# Minibinder designs against S-adenosylmethionine tRNA ribosyltransferase

The target is S-adenosylmethionine tRNA ribosyltransferase.

Target sequence: MAAAEDELRTTILRMTRERGPASSICPSDAARAVGGDGWRELMDDAREAARRLAREGAVEITQKGEVVDPDAAWRGPIRIRARDAS

Starting binder sequence: SEEEYERAVEEARLEIMDFVIEMVSKASTVESAPESDMQFAEKVFVEFFRKFPREVRRRILRDALREALRETGDEKLAREIFEEAKRRGLKAAQ

Computed backbone of the complex, before any changes:
């Protein structure tokens, strides 16, 4: 159910906005903020929340510093950052 | 420049740390870690071994692992995943 995902979306937006576009977070940062010791079970929701935010243009998902397609089947860790409004 | 080098060191540390954390979220044992993710990690470690001098590599790996252990709270699994990914990358780099 979406209650945790809604909280993860809000948390991702807050954390990335706090960091600015020059810095990034990973999904586990949001998962730990919402779920504490239960963070593992929120990781899929956190990744999906990040995908949805990226589809909406609210954040960018990166790997190795390069923006990646939120609909791609990436392998390995991602990072999430605020989008540069300019 | 010094800024570019420090950024590369930080990026490598974060990439390795994030990999370990993600694998701990997906697996109960090193044997159950998804093979495709371990193969991706192999490639990450190959590039890592090529990019930095030995002493810098040791520091990055120690710092990345220490932070991953703190973040996951599962020292045994995190160490085993880290060591297996490192082992694969070192072998592939030879």
């Amino acid at each position: 159910m979406a209650a945790a995902e809604d909280e993860l979306r809000t948390t991702i937006l807050r954390m990335t906005r706090e960091r600015g576009p020059a810095s990034s977070i990973c999904p586990s940062d949001a998962a730990r903020a919402v779920g504490g010791d239960g963070w593992r079970e929120l990781m899929d929701d956190a990744r999906e929340a990040a995908r949805r935010l990226a589809r909406e243009g609210a954040v960018e998902i990166t790997q190795k510093g390069e923006v990646v397609d939120p609909d791609a089947a990436w392998r390995g860790p991602i990072r999430i950052r605020a989008r540069d409004a300019s | 420049s010094e800024e570019e080098y420090e950024r590369a060191v930080e990026e490598a540390r974060l990439e390795i740390m994030d990999f370990v954390i993600e694998m701990v979220s997906k697996a109960s044992t090193v044997e159950s870690a998804p093979e495709s993710d371990m193969q991706f990690a192999e490639k990450v470690f190959v590039e890592f071994f090529r990019k930095f001098p030995r002493e810098v590599r040791r520091r990055i790996l120690r710092d990345a692992l220490r932070e991953a252990l703190r973040e996951t709270g599962d020292e045994k699994l995190a160490r085993e995943i880290f060591e297996e990914a490192k082992r694969r990358g070192l072998k592939a780099a030879q």

All structures and effects on binding are computed predictions about the interface, not measurements.

## Serine 36 to alanine

Changing the binder's serine 36 to alanine leaves predicted binding essentially unchanged. Ser36, in helix 2, hydrogen bonds to target Arg75, whereas alanine has no hydroxyl and only grazes it. The salt bridge from binder Glu22 to target Arg47 also disappears, which suggests that neither polar contact contributes much. The starting design remains the baseline, the best so far and the one to which changes are applied.

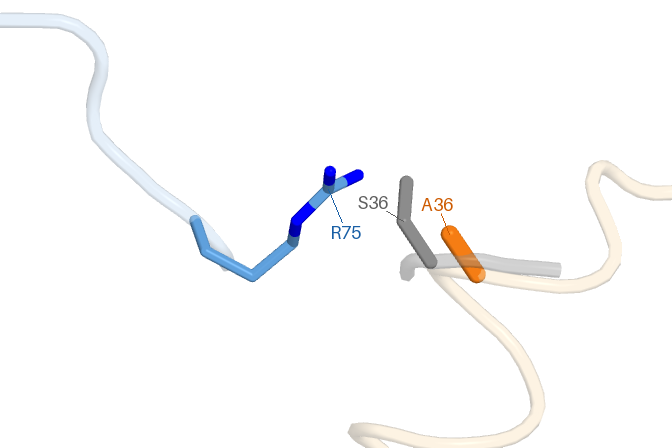
Serine 36 to alanine beside target Arg75, with the old side chain gray, the new one orange and the target blue. Dashes in these pictures mark polar contacts in a single prediction; the text counts only contacts that most of the models share.

## Serine 25 to tyrosine and threonine 72 to tyrosine

Changing both serine 25 and threonine 72 to tyrosine brings a large predicted loss. In the baseline, both small residues rest against target Trp39, and Ser25 also meets target Met43. The variant cannot be placed reliably on the target. Crowding around Trp39 is plausible, but either ring could be responsible.

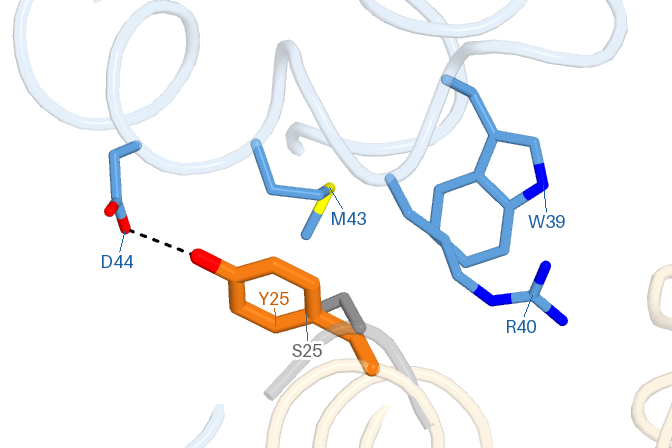
Serine 25 to tyrosine, with target Trp39, Arg40, Met43 and Asp44.

## Serine 25 to valine

With serine 25 to valine alone, predicted binding is much weaker. Serine's fit against target Trp39 and Met43 gives way to an uncertain binding arrangement. Valine is only modestly larger, so this spot on helix 1 may have little spare room, or may depend on a hydroxyl close to the backbone.

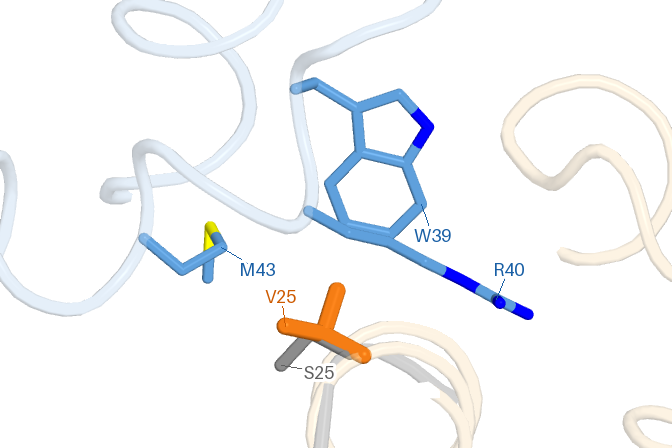
Serine 25 to valine, overlaid on the baseline pose, with target Trp39, Arg40 and Met43.

## Phenylalanine 40 to proline and glutamate 71 to isoleucine

This design combines phenylalanine 40 to proline with glutamate 71 to isoleucine and is predicted to bind far worse. Binder Phe40 lies against target Arg75 and Gly76, while binder Glu71 forms a salt bridge with target Arg32. No dependable complex emerges after the changes. Proline may distort helix 2 and isoleucine cannot pair with a charge, but their effects cannot be separated.

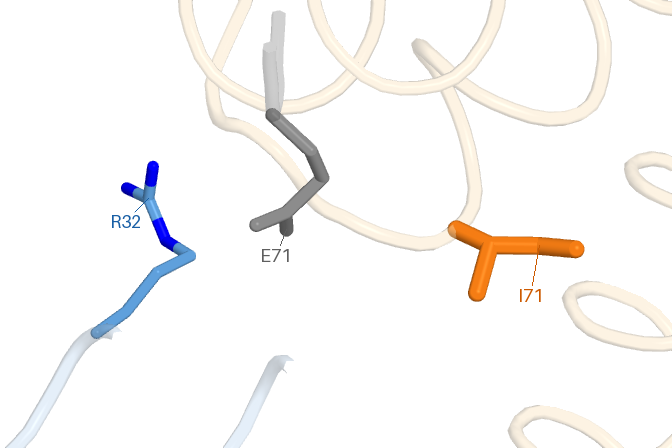
Glutamate 71 to isoleucine, overlaid on the baseline pose, beside target Arg32.

## Valine 24 to arginine

Predicted binding is reduced by changing valine 24 to arginine. Binder Val24 makes a backbone hydrogen bond with target Arg40, and the variant's contacts are uncertain. A backbone bond does not require valine in itself, so the cost may come from putting a long, positive side chain near the target's arginine.

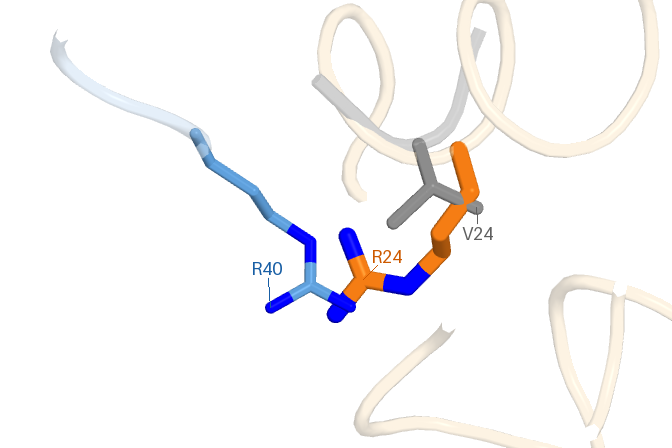
Valine 24 to arginine, next to target Arg40.

## Valine 24 to glutamine

Changing valine 24 to glutamine gives a large predicted loss. The binder's placement is too doubtful to tell whether the bond to target Arg40 survives. Glutamine is neutral, so charge repulsion cannot explain both results here. More likely, the position suits a compact, nonpolar side chain better than a long, polar one.

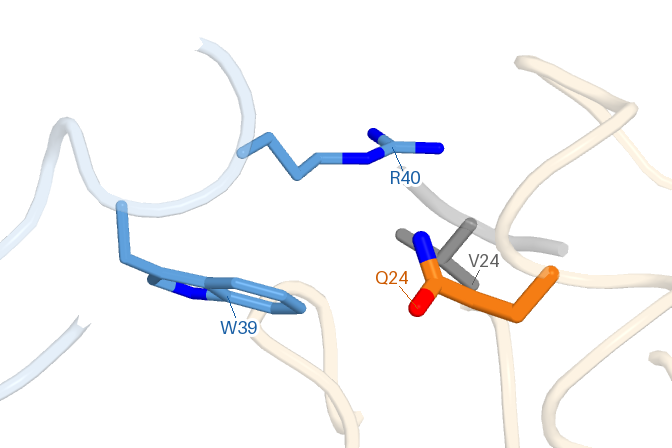
Valine 24 to glutamine, with target Trp39 and Arg40.

## Glutamate 22 to arginine

The design with glutamate 22 changed to arginine is predicted to bind much worse. Binder Glu22 pairs with target Arg47, and reversing its charge leaves no well-defined complex. Repulsion between the two arginines is a reasonable inference, though the longer side chain may also fit poorly.

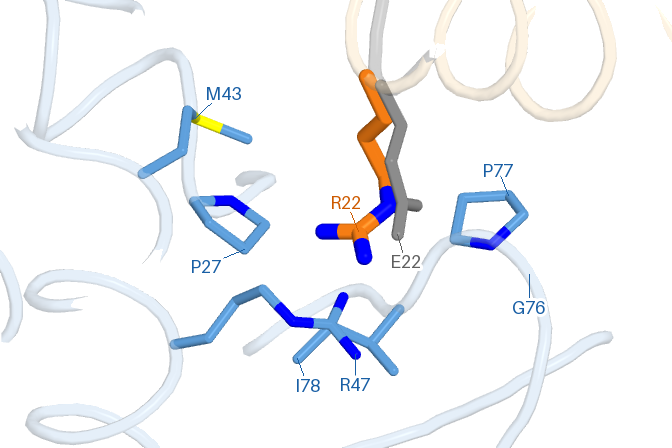
Glutamate 22 to arginine, overlaid on the baseline pose, among target residues including Met43, Arg47, Gly76 and Pro77.

## Glutamate 15 to leucine

Changing glutamate 15 to leucine weakens predicted binding. Binder Glu15 lies against target Lys64, and where the leucine would settle is unclear. Leucine could still touch the lysine's carbon chain, but it offers no negative charge or side-chain hydrogen bond, which may explain the loss.

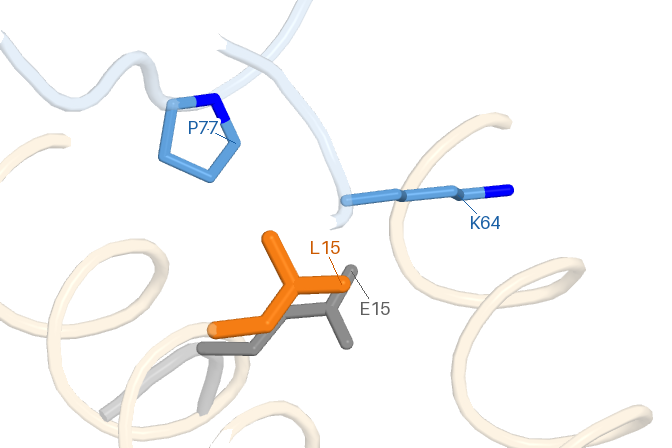
Glutamate 15 to leucine, with target Lys64 and Pro77.

## Isoleucine 21 to asparagine and aspartate 74 to tyrosine

Together, isoleucine 21 to asparagine and aspartate 74 to tyrosine greatly reduce predicted binding. Binder Ile21 presses against target Trp39, and Asp74, in a binder loop, forms a salt bridge with target Arg40. The changes remove both a hydrophobic surface and a complementary charge. Either could explain why the variant finds no convincing position on the target.

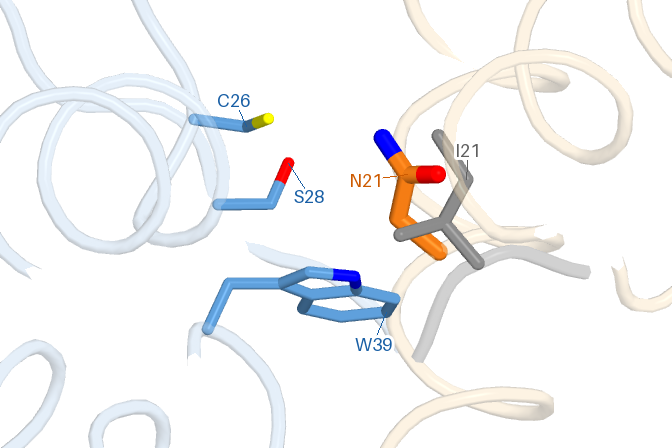
Isoleucine 21 to asparagine, overlaid on the baseline pose, with target Cys26, Ser28 and Trp39.

## Isoleucine 21 to phenylalanine

A large predicted loss follows from changing isoleucine 21 to phenylalanine. No trustworthy arrangement replaces isoleucine's contact with target Trp39. Both side chains are hydrophobic, so shape seems to matter: a broad, rigid ring may not fit where the branched chain does.

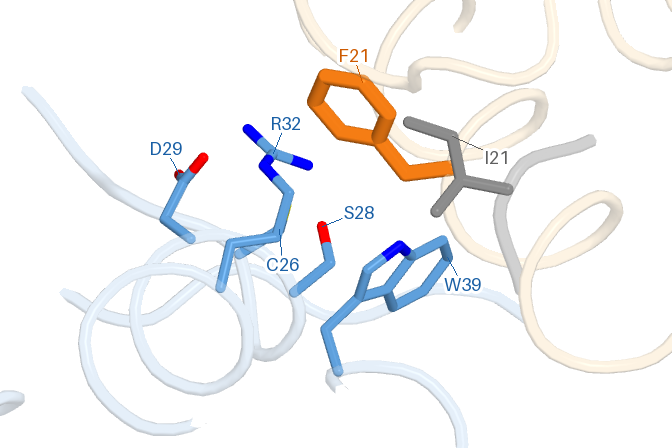
Isoleucine 21 to phenylalanine, with target Cys26, Ser28, Asp29, Arg32 and Trp39.

## Glutamate 15 to proline and glutamate 22 to isoleucine

Predicted binding is far weaker with glutamate 15 to proline and glutamate 22 to isoleucine. The glutamates contact target Lys64 and Arg47, respectively, while their replacements cannot be located with confidence. Proline lacks the backbone hydrogen a helix needs and could disrupt helix 1, so this design says little about isoleucine on its own.

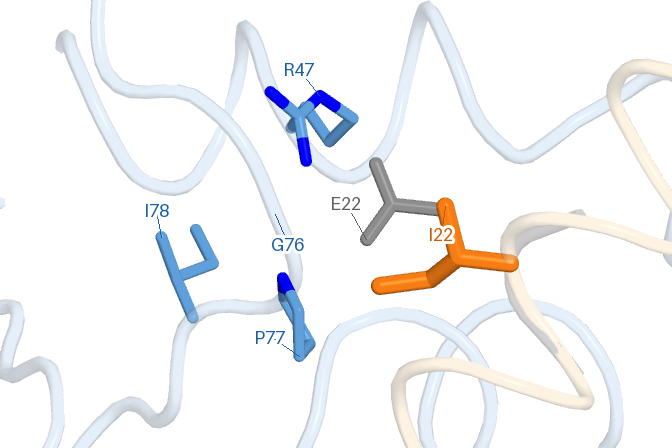
Glutamate 22 to isoleucine, overlaid on the baseline pose, with target Arg47, Gly76, Pro77 and Ile78.

## Glutamate 22 to leucine

Changing glutamate 22 to leucine greatly improves predicted binding, and this design replaces the start as the baseline. The salt bridge with target Arg47 is gone, but binder Leu22 rests against that arginine and against Gly76 and Pro77 in a target loop.

The site appears to reward nonpolar contact more than charge pairing. Proline's ring and arginine's carbon chain offer surfaces that leucine can cover without the cost of stripping water from a charged group. That reading fits the poor result with arginine at binder position 22, while the isoleucine design may suffer from its different branching or its accompanying proline.

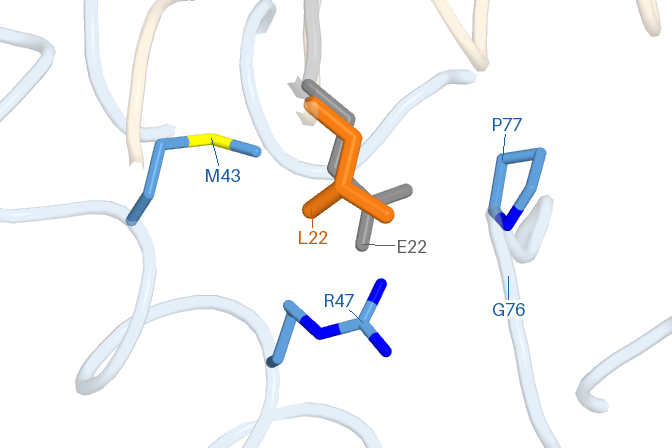
Glutamate 22 to leucine, with target Met43, Arg47, Gly76 and Pro77.

## Glutamate 47 to aspartate and glutamate 71 to aspartate

Shortening both glutamate 47 and glutamate 71 to aspartate leaves predicted binding about the same. Binder Asp47 keeps the salt bridge with target Lys64. Binder Asp71 keeps the one with target Arg32, but still sits near the like charge of target Asp29. A backbone hydrogen bond to Arg32 is lost, and one appears between binder Thr72 and target Trp39. With the charges preserved, chain length seems to matter little. Neither change is kept.

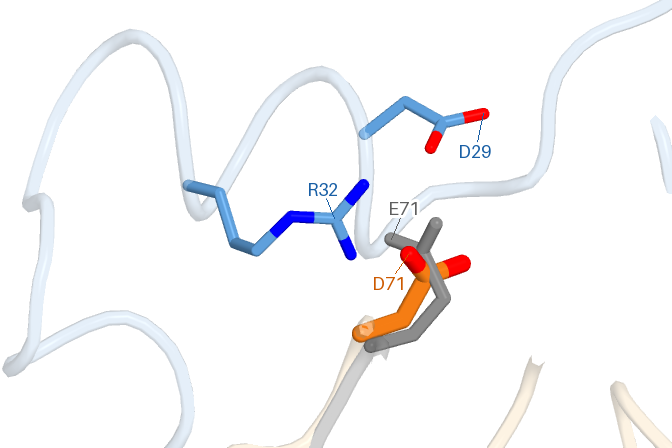
Glutamate 71 to aspartate, with target Asp29 and Arg32.

## Glutamate 71 to lysine

Changing glutamate 71 to lysine gives a predicted gain, and Lys71 joins Leu22 in the baseline. This helix 3 position faces opposite charges on the target. Glutamate pairs with target Arg32 while lying close to the negative Asp29; lysine pairs with Asp29 and lies against Arg32 despite their shared positive charge.

Pairing with Asp29 appears to be the better trade. The backbone hydrogen bond from binder Thr72 to target Trp39 also forms, but it appears in the aspartate design without a gain, so it is unlikely to be the whole explanation.

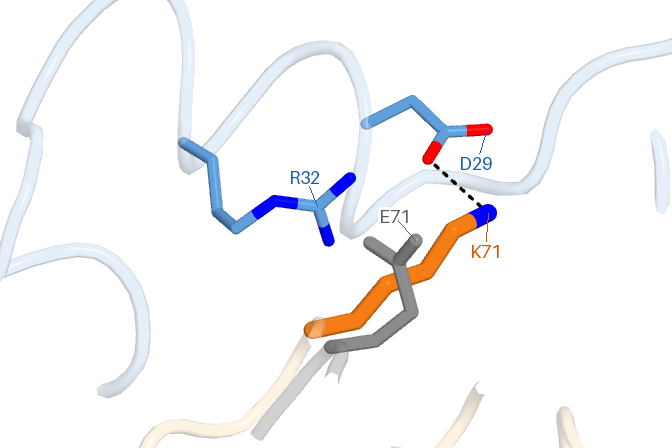
Glutamate 71 to lysine, with target Asp29 and Arg32.

## Leucine 14 to proline

With leucine 14 changed to proline, the design is predicted to bind far worse. Binder Leu14 leans on target Arg79 in the baseline, whereas the variant has no reliable binding geometry. Proline probably disturbs helix 1, which carries much of the interface, though losing the leucine contact may also count.

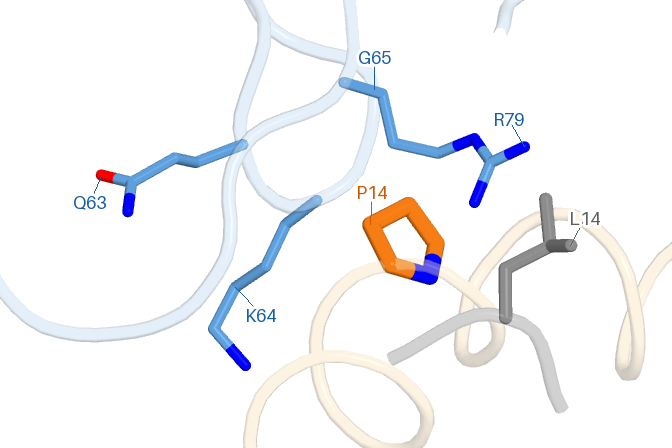
Leucine 14 to proline, overlaid on the baseline pose, with target Gln63, Lys64, Gly65 and Arg79.

## Serine 25 to tyrosine and glutamate 47 to glutamine

Combining serine 25 to tyrosine with glutamate 47 to glutamine sharply reduces predicted binding. Binder Tyr25 retains contact with target Trp39 and Met43, reaches target Arg40 and hydrogen bonds to target Asp44. Binder Gln47 holds target Lys64 by a hydrogen bond in place of a salt bridge.

Elsewhere, binder Asp18 loses touch with target Cys26, binder Leu22 leaves target Arg47, and binder Val24 loses its backbone bond to target Arg40. The tyrosine may gain its contacts by displacing helix 1. That would fit the other losses with larger residues at position 25, but the missing charge at binder position 47 could contribute.

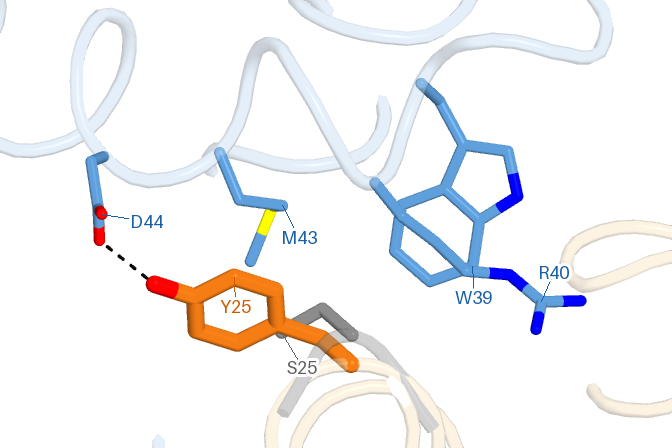
Serine 25 to tyrosine, among target Trp39, Arg40, Met43 and Asp44.

## Phenylalanine 40 to tyrosine

Predicted binding holds about level when phenylalanine 40 changes to tyrosine. Both rings lie against target Arg75 and Gly76, and tyrosine also reaches target Pro77. The hydroxyl seems to be accommodated without clear benefit, and the baseline keeps phenylalanine.

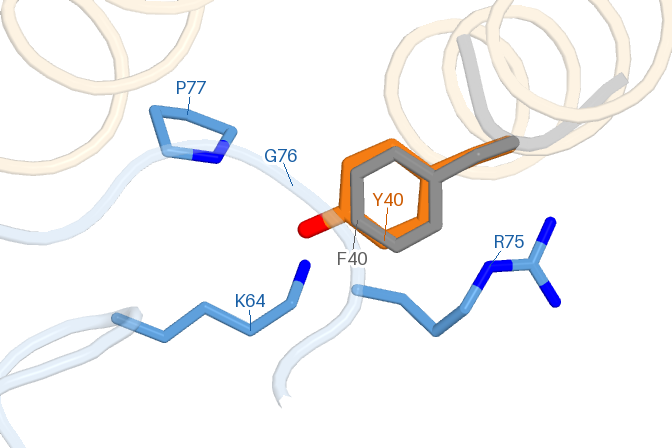
Phenylalanine 40 to tyrosine, with target Lys64, Arg75, Gly76 and Pro77.

## Phenylalanine 19 to serine and phenylalanine 40 to tyrosine

Pairing phenylalanine 19 to serine with phenylalanine 40 to tyrosine makes predicted binding stronger, and both changes enter the baseline. Binder Tyr40 again covers target Arg75, Gly76 and Pro77. Binder position 19 only brushes Pro77 with either side chain, and binder Glu15 loses a salt bridge with target Lys64.

Since tyrosine alone makes no clear difference, the comparison points to Ser19, by itself or in cooperation with Tyr40. The contacts do not explain the gain.

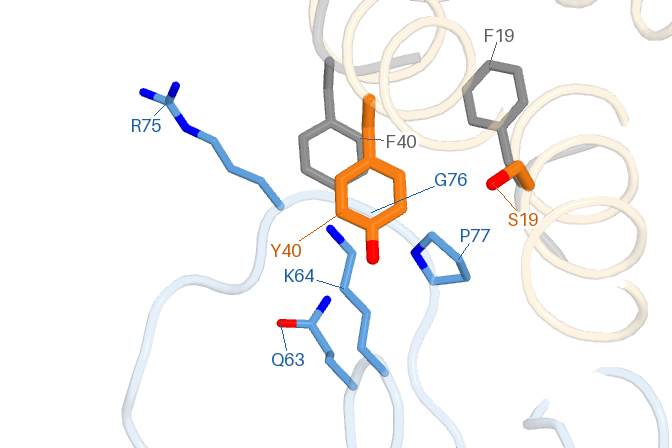
Phenylalanine 19 to serine and phenylalanine 40 to tyrosine, with target Gln63, Lys64, Arg75, Gly76 and Pro77.

## The design with Ser19, Leu22, Tyr40 and Lys71

The best design overall carries phenylalanine 19 to serine, glutamate 22 to leucine, phenylalanine 40 to tyrosine and glutamate 71 to lysine. It is predicted to bind far better than the start, and its interface is modelled with confidence.

Final binder sequence: SEEEYERAVEEARLEIMDSVILMVSKASTVESAPESDMQYAEKVFVEFFRKFPREVRRRILRDALREALRKTGDEKLAREIFEEAKRRGLKAAQ

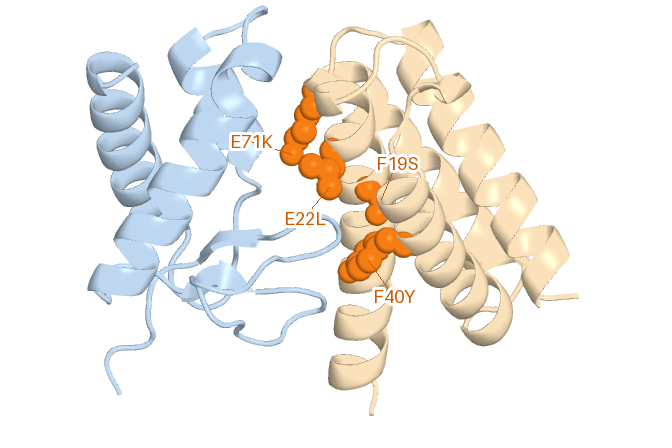
The whole final complex, with the target pale blue, the binder pale orange and the side chains that differ from the start as orange spheres.

## What the predictions favor against this target

The predictions favor an intact helix 1 with closely fitted side chains. Leucine at binder position 22, against target Gly76 and Pro77, gives the largest predicted gain. Around target Trp39, the preferred binder residues are the aliphatic Ile21 and Val24 and the small Ser25, with Thr72 contributing contact from helix 3. At binder position 40, either phenylalanine or tyrosine suits the target loop at Arg75, and Ser19 is favored alongside the tyrosine.

Among the charged positions, lysine is preferred to an acid at binder position 71, where it pairs with target Asp29. Glutamate is preferred to leucine at binder position 15, beside target Lys64. The best design also retains binder Leu14 and Asp18 against target Arg79, and binder Asp74 against target Arg40, although the separate worth of those contacts is not established.

The predictions disfavor proline in the interface helices, an aromatic ring at binder position 21, arginine at 22, long polar side chains at 24 and larger replacements for serine at 25.